Minibinder variants against a protein adenylyltransferase

The binder covers a mixed surface on its target, a protein adenylyltransferase: a helical patch of aromatic and aliphatic side chains, a strand with accessible backbone groups, and a polar stretch rich in charged residues.

Target sequence: MKTLHEILKILEIHKQELKERFGVLKIGVFGSIARGEETGKSDIDIYVEIDLEKMSFSKYLELIDYLENLLGRKVDLLTRDSVETIRIPYIKEEIKGSIVYV

Starting binder sequence: DEEVINFFLSQLKDILIDKKLRDNPDATEEAFKKVIDKVSEYNKKRGVEMDKLEFLLQLFNIYVKFKRAGFSDEALKEVLDDLRDILYYKMGLN

Folding the sequences together gives this model.
Amino acid sequence: MKTLHEILKILEIHKQELKERFGVLKIGVFGSIARGEETGKSDIDIYVEIDLEKMSFSKYLELIDYLENLLGRKVDLLTRDSVETIRIPYIKEEIKGSIVYV
Amino acid sequence: DEEVINFFLSQLKDILIDKKLRDNPDATEEAFKKVIDKVSEYNKKRGVEMDKLEFLLQLFNIYVKFKRAGFSDEALKEVLDDLRDILYYKMGLN
């Protein structure tokens, strides 16, 4: 089972490919893993900001597969607008405050 | 406004349940773009600006969530609730 620090190191090592291949401008970890409350069955919560001019549905699927292969677990991607869509303010602010950027 | 939300939600639902699209991400994306264009045109009549590419990315996420849940009826209900929230937000009704 990978720790937060191990996940961040893997993402940092691959940050250039994430940017060049998928247009990832910012990437971070949040949720249970970032809070140290992880169970080993939960998806890894990844926050991304993406250069949307480079994105397609095919690339989106490839990005998820790429991250899951690197991290050995399922990944749940959250984007900036997905965060802003959250209706419950304390949940939105908790997520924003918990993101550990690479 | 509820009737318009339900209209757009029905169009997005039709894309999600269309079995012909499930192995064709390019066609799925194009179908989503058509609905997004309609929402954008409705928003323009109301003076509401909307980022189409951000909306499209949120729809990709919804589709993946639905696919991971095996395209089940239970998952459909959950993702349609999520889609309603997204439509409220994108249409400035939140």
């Amino acid at each position: 089972m990978k720790t937060l620090h191990e996940i961040l190191k893997i993402l940092e090592i691959h940050k250039q490919e994430l940017k060049e291949r998928f247009g990832v401008l910012k990437i971070g970890v949040f949720g249970s893993i970032a809070r140290g409350e992880e169970t080993g069955k939960s998806d890894i919560d990844i926050y991304v900001e993406i250069d949307l001019e480079k994105m397609s549905f095919s690339k989106y699927l490839e990005l998820i597969d790429y991250l899951e292969n690197l991290l050995g677990r399922k990944v749940d991607l959250l984007t900036r607008d997905s965060v802003e869509t959250i209706r419950i303010p304390y949940i939105k602010e908790e997520i924003k405050g918990s993101i550990v950027y690479v | 406004d509820e009737e318009v939300i339900n209209f757009f939600l029905s169009q997005l639902k039709d894309i999600l349940i269309d079995k012909k699209l499930r192995d064709n991400p390019d066609a799925t994306e194009e179908a989503f773009k058509k609905v997004i264009d309609k929402v954008s045109e409705y928003n323009k009549k109301r003076g509401v600006e909307m980022d189409k590419l951000e909306f499209l990315l949120q729809l990709f996420n919804i589709y993946v969530k639905f696919k991971r849940a095996g395209f089940s009826d239970e998952a459909l209900k959950e993702v349609l609730d999520d889609l309603r929230d997204i439509l409220y937000y994108k249409m400035g009704l939140n």

Binder helix 2 lies against target F57, helix 3 spans target L52, Y60 and the strand, and helix 4 meets the region from target D81 to R87. All structures and binding outcomes here come from computation, not measurement. Each design is compared with the working design, the best one so far. Target residues are labelled as such, and all others are the binder's.

1. Claim: the variant with F60->W, N61->W and R68->Y binds better than the starting design. Agree or disagree? Prediction: Disagree; it binds far worse. Along helix 3, W60 adds a contact with target M55, while W61 trades hydrogen bonds to target Y60 and the L77 backbone for one to target D76. Y68 hydrogen-bonds to target E68 but gives up arginine's salt bridge there and its bond to the target V75 backbone. Added bulk and lost polar contacts may both contribute.

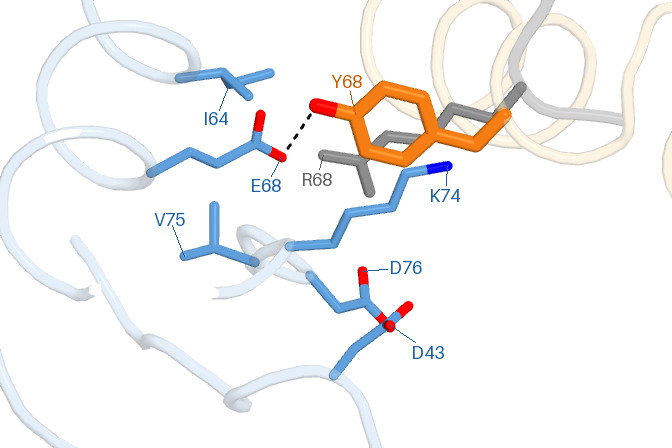
R68->Y near target E68, K74 and V75, with the old side chain gray, the new one orange and target residues blue. These views use one predicted model apiece and draw its polar contacts as dashes; the discussion ignores those that don't recur across predictions.

2. If F60->T, D85->W and Y89->S went into the binder, would the complex be more or less stable? Prediction: Far less stable. T60 no longer reaches target S56. On helix 4, W85 cannot keep the salt bridge to target R87, and S89 loses most of tyrosine's packing against target E84 and T85. Any of these losses could matter.

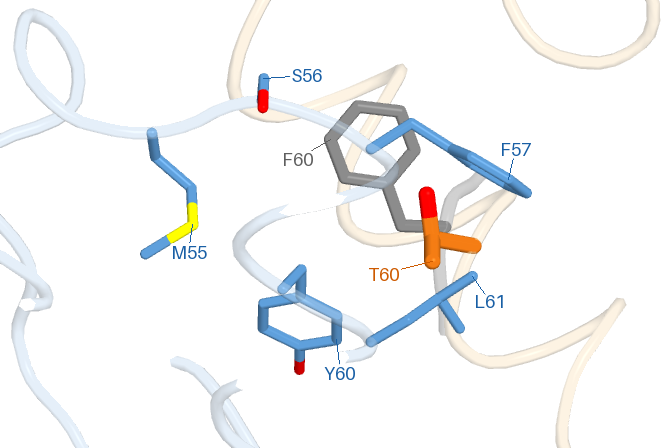
F60->T beside target S56, F57 and Y60.

3. Does R68->K damage the interface? Prediction: No, it likely benefits binding. Lysine keeps the positive charge, the salt bridge to target E68 and the hydrogen bond to the target V75 backbone. Elsewhere D85 loses its packing against target R87, so the contacts do not explain the gain. K68 enters the working design.

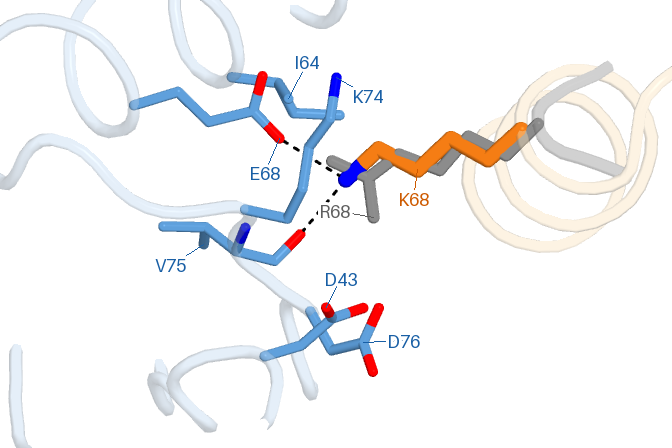
R68->K beside target E68 and V75.

4. Claim: L53->I, E54->S and Q58->S together make a better binder. Agree or disagree? Prediction: Disagree; binding is far worse. In the working design, L53 rests against target L52, E54 forms a salt bridge with target R80, and Q58 hydrogen-bonds to target D81 and T85. The variant cannot be placed reliably on the target, so its contacts are unknown, but serines may be too short to span these gaps from helix 3.

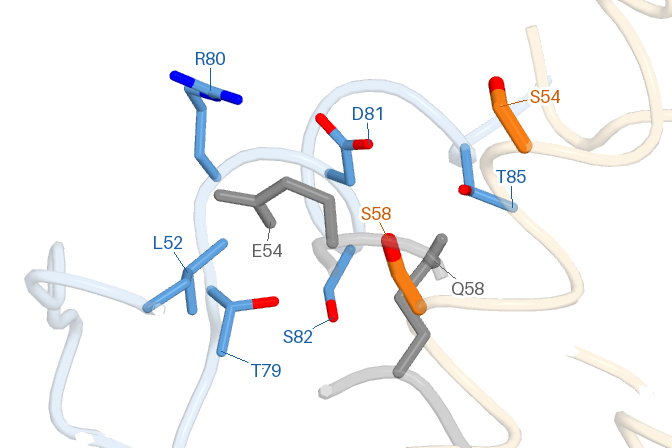
Q58->S and E54->S, overlaid on the earlier pose, near target R80, D81 and T85.

5. With L57->V and F60->L, would the complex be more or less stable? Prediction: Much less stable. L57 ordinarily nestles among target L52, Y60 and T79, and F60 meets target S56, F57 and Y60. No dependable binding arrangement emerges for the variant. Shrinking two neighbors on one face of helix 3 plausibly leaves the hydrophobic center underfilled.

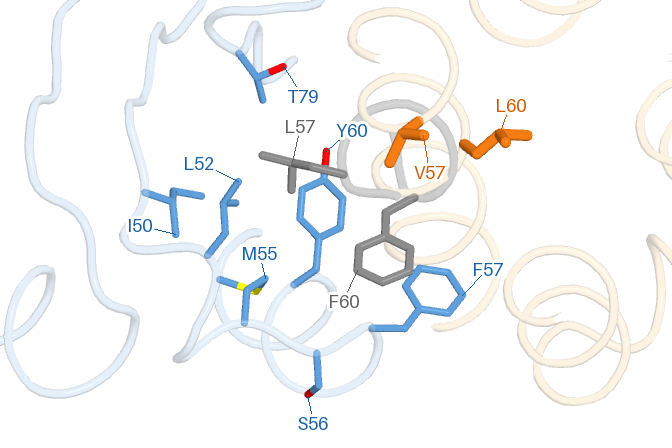
L57->V and F60->L, overlaid on the earlier pose, near target L52, F57 and Y60.

6. Can you tell whether E54->A, F60->W and Y89->R damage the interface? Prediction: Yes, binding likely suffers badly. The mutations remove the acid paired with target R80, enlarge the ring beside target F57 and Y60, and replace the tyrosine lying against target E84 and T85. The variant's position is too uncertain to describe new contacts, and no single mutation can be blamed.

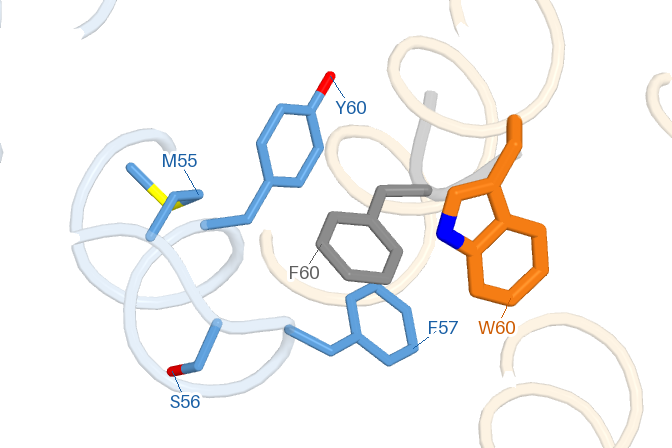
F60->W, overlaid on the earlier pose, near target M55, F57 and Y60.

7. Claim: the variant with N61->H and K68->R outperforms the working design. Agree or disagree? Prediction: Agree, it binds better. N61's hydrogen bonds to target Y60 and L77 give way to a histidine that bonds to target D76 and leans on target L78. R68 makes the same contacts as lysine. Because position 68 returns to its starting residue, the advantage over the start belongs to H61, whose compact polar ring may suit the strand. Both mutations carry forward.

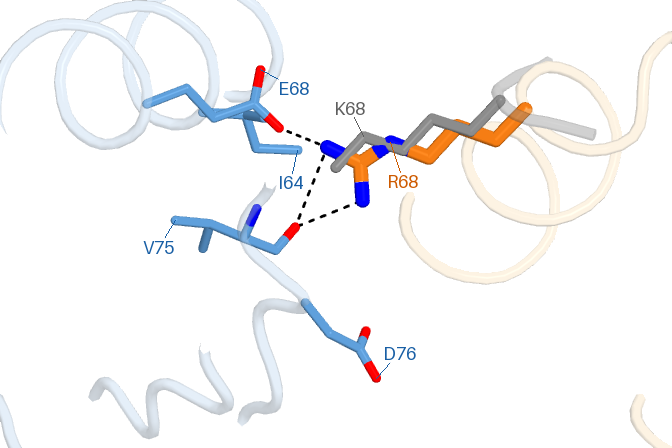
K68->R beside target E68, V75 and D76.

8. If D85->T went into helix 4, would the complex be more or less stable? Prediction: Far less stable. Threonine still touches target R87 but has no charge for a salt bridge. The bridge between D51 and target R80 also disappears, along with some packing by E54 and Q58. This single mutation suggests that an acid facing target R87 matters.

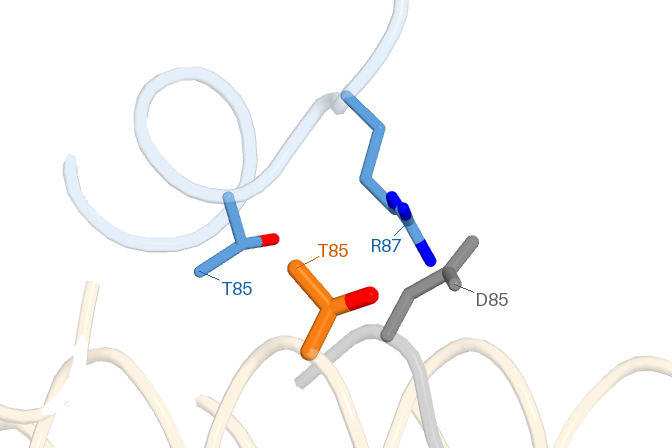
D85->T beside target T85 and R87.

9. Do T28->I and K90->Q harm the interface? Prediction: Yes, binding likely suffers greatly. T28 on helix 2 touches target F57, and K90 on helix 4 forms a salt bridge with target D81. Neutral glutamine cannot retain that charge pairing, but without a trustworthy model of the bound variant, the cause remains open.

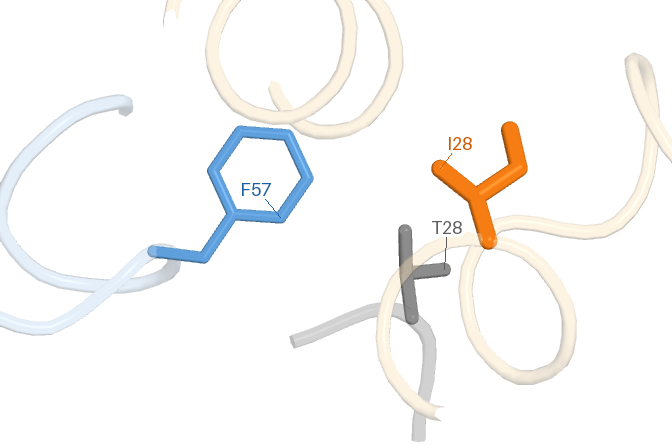
T28->I, overlaid on the earlier pose, beside target F57.

10. Claim: L53->G with H61->R gives a better binder. Agree or disagree? Prediction: Disagree; it binds much worse. Glycine removes the side chain touching target L52, and a long, charged arginine replaces the ring beside target D76 and L78. Where this variant sits is uncertain, so its contacts offer no explanation.

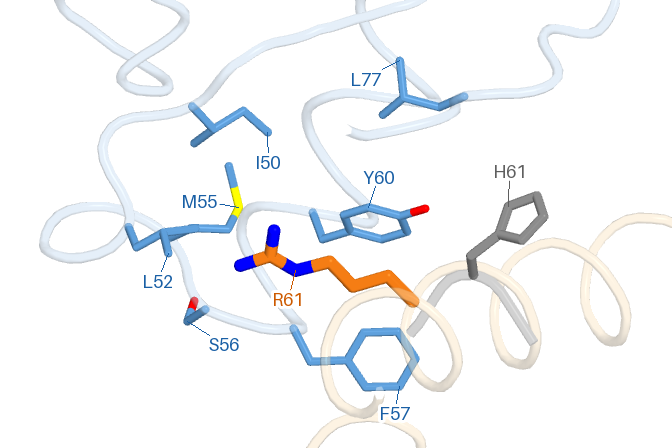
H61->R, overlaid on the earlier pose, with target F57, Y60 and L77.

11. If T28->I, L53->G and K90->Q went in together, would the complex be more or less stable? Prediction: More stable. I28 offers target F57 a fully nonpolar partner, G53 only grazes target L52, and Q90 replaces the salt bridge to target D81 with a hydrogen bond. V64 gains contact with target F57, while E29 loses its packing there and H61 leaves target L78. Only L53->G separates this from design 9, so glycine helps in this setting, although it also appears in design 10. The contacts do not show why. All three mutations join the working design.

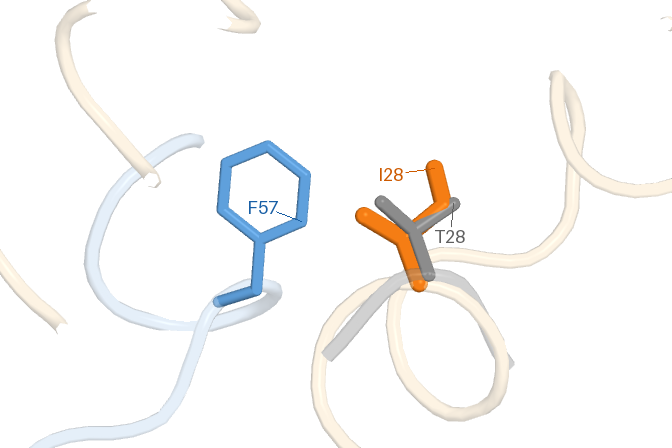
T28->I beside target F57.

12. Would Q58->T and H61->R damage the interface? Prediction: Yes, binding likely suffers. R61 turns the hydrogen bond with target D76 into a salt bridge and also reaches target L77 and L78. The shorter T58, however, loses hydrogen bonds to the target D81 backbone and T85, along with contact with target S82. Those losses may outweigh arginine's additions, though neither mutation is tested alone.

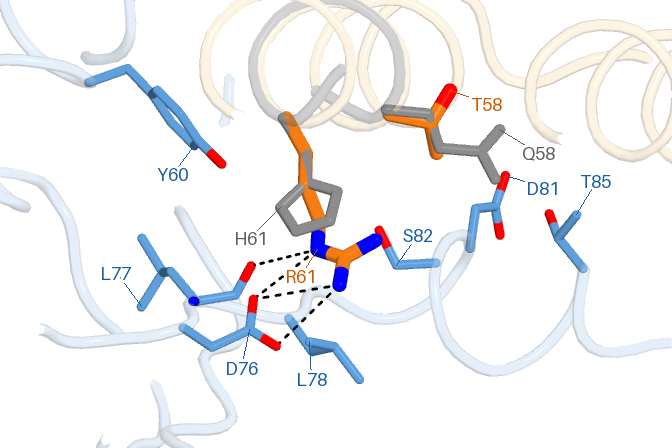
H61->R and Q58->T near target D76, L77, D81 and T85.

13. Claim: E54->Y and D85->H improve on the working design. Agree or disagree? Prediction: Disagree; the variant binds worse. Y54 removes a negative charge close to target D81, spreads across target L52, T79 and R80, and bonds to the target I50 backbone. H85 keeps a hydrogen bond to target R87 in place of the salt bridge, and Q58 loses its bond to target T85. As in design 8, the missing acid at 85 is a plausible cost.

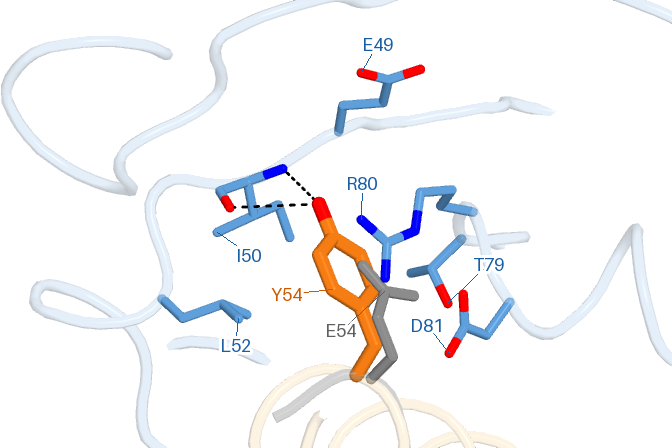
E54->Y among target I50, L52, R80 and D81.

14. With D51->L and E54->A, would the complex be more or less stable? Prediction: Less stable. D51, in a loop, only brushes target L52, and leucine finds no lasting contact there. A54 relieves the like-charge pairing with target D81 but forfeits the hydrogen bond to its backbone. L57 also shifts from target Y60 and T79 toward target M55, so disturbed central packing may contribute.

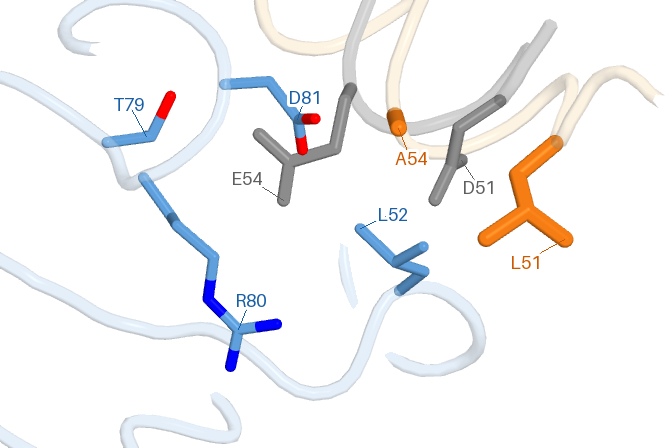
E54->A and D51->L near target L52, R80 and D81.

15. Does F60->L alone damage the interface? Prediction: Yes, binding likely suffers. Leucine still meets target F57 and Y60 but misses target S56. Phenylalanine's broad, flat ring probably fills this aromatic site better than a smaller branched chain.

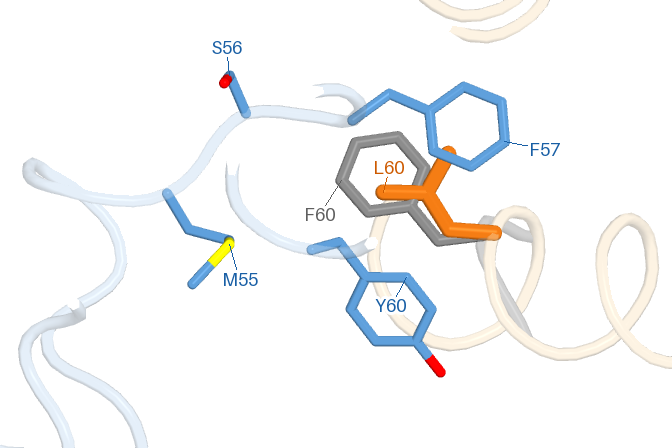
F60->L beside target S56, F57 and Y60.

16. Claim: the V64->S variant is a better binder than the working design. Agree or disagree? Prediction: Disagree; it is about equal. On helix 3, valine sits against target F57, Y60 and I64, which the small, polar serine only skims. P25 gains a contact with target S58. Valine's packing appears dispensable here, but the working design keeps it.

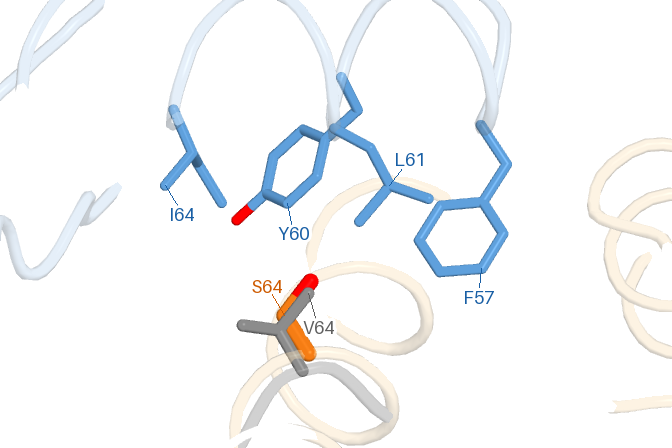
V64->S near target F57, Y60, L61 and I64.

Design 11 is the best overall, with predicted binding far better than that of the start. It differs from the start by T28->I, L53->G, N61->H and K90->Q.

Final binder sequence: DEEVINFFLSQLKDILIDKKLRDNPDAIEEAFKKVIDKVSEYNKKRGVEMDKGEFLLQLFHIYVKFKRAGFSDEALKEVLDDLRDILYYQMGLN

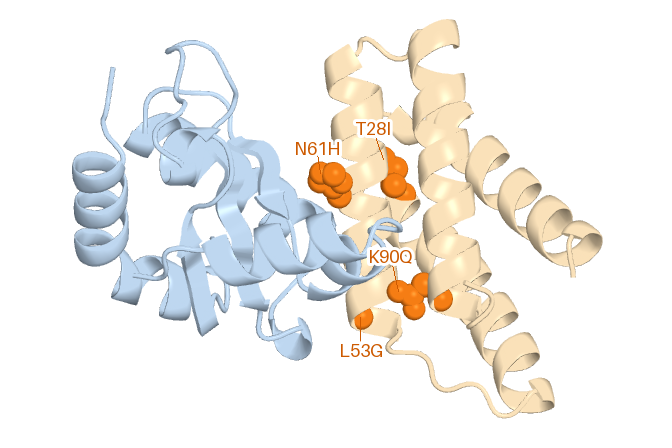
The whole final complex, with the target pale blue, the binder pale orange and side chains that differ from the start as orange spheres.

The predictions favor a hydrophobic center on helix 3, with leucine at 57 against target L52 and Y60 and phenylalanine at 60 against target F57 and Y60. P25, I28 and Y63 add packing around target F57, while position 64 tolerates serine.

Around that center, they favor matched polar partners: histidine at 61 for target D76, a positive side chain at 68 for target E68, and aspartate at 85 for target R87. The best design also retains E54 and Q58 for hydrogen bonds to the target D81 backbone and Y89 for packing, though these are tested only in combined mutations. I28 and Q90 are favored only in the company of G53.

The predictions argue most directly against shrinking F60 or removing the charge at 85. Designs with tryptophan at 60, tryptophan or arginine at 61, or shorter side chains at 54, 57 or 58 also fare worse, even where they gain contacts, though accompanying mutations may share the blame.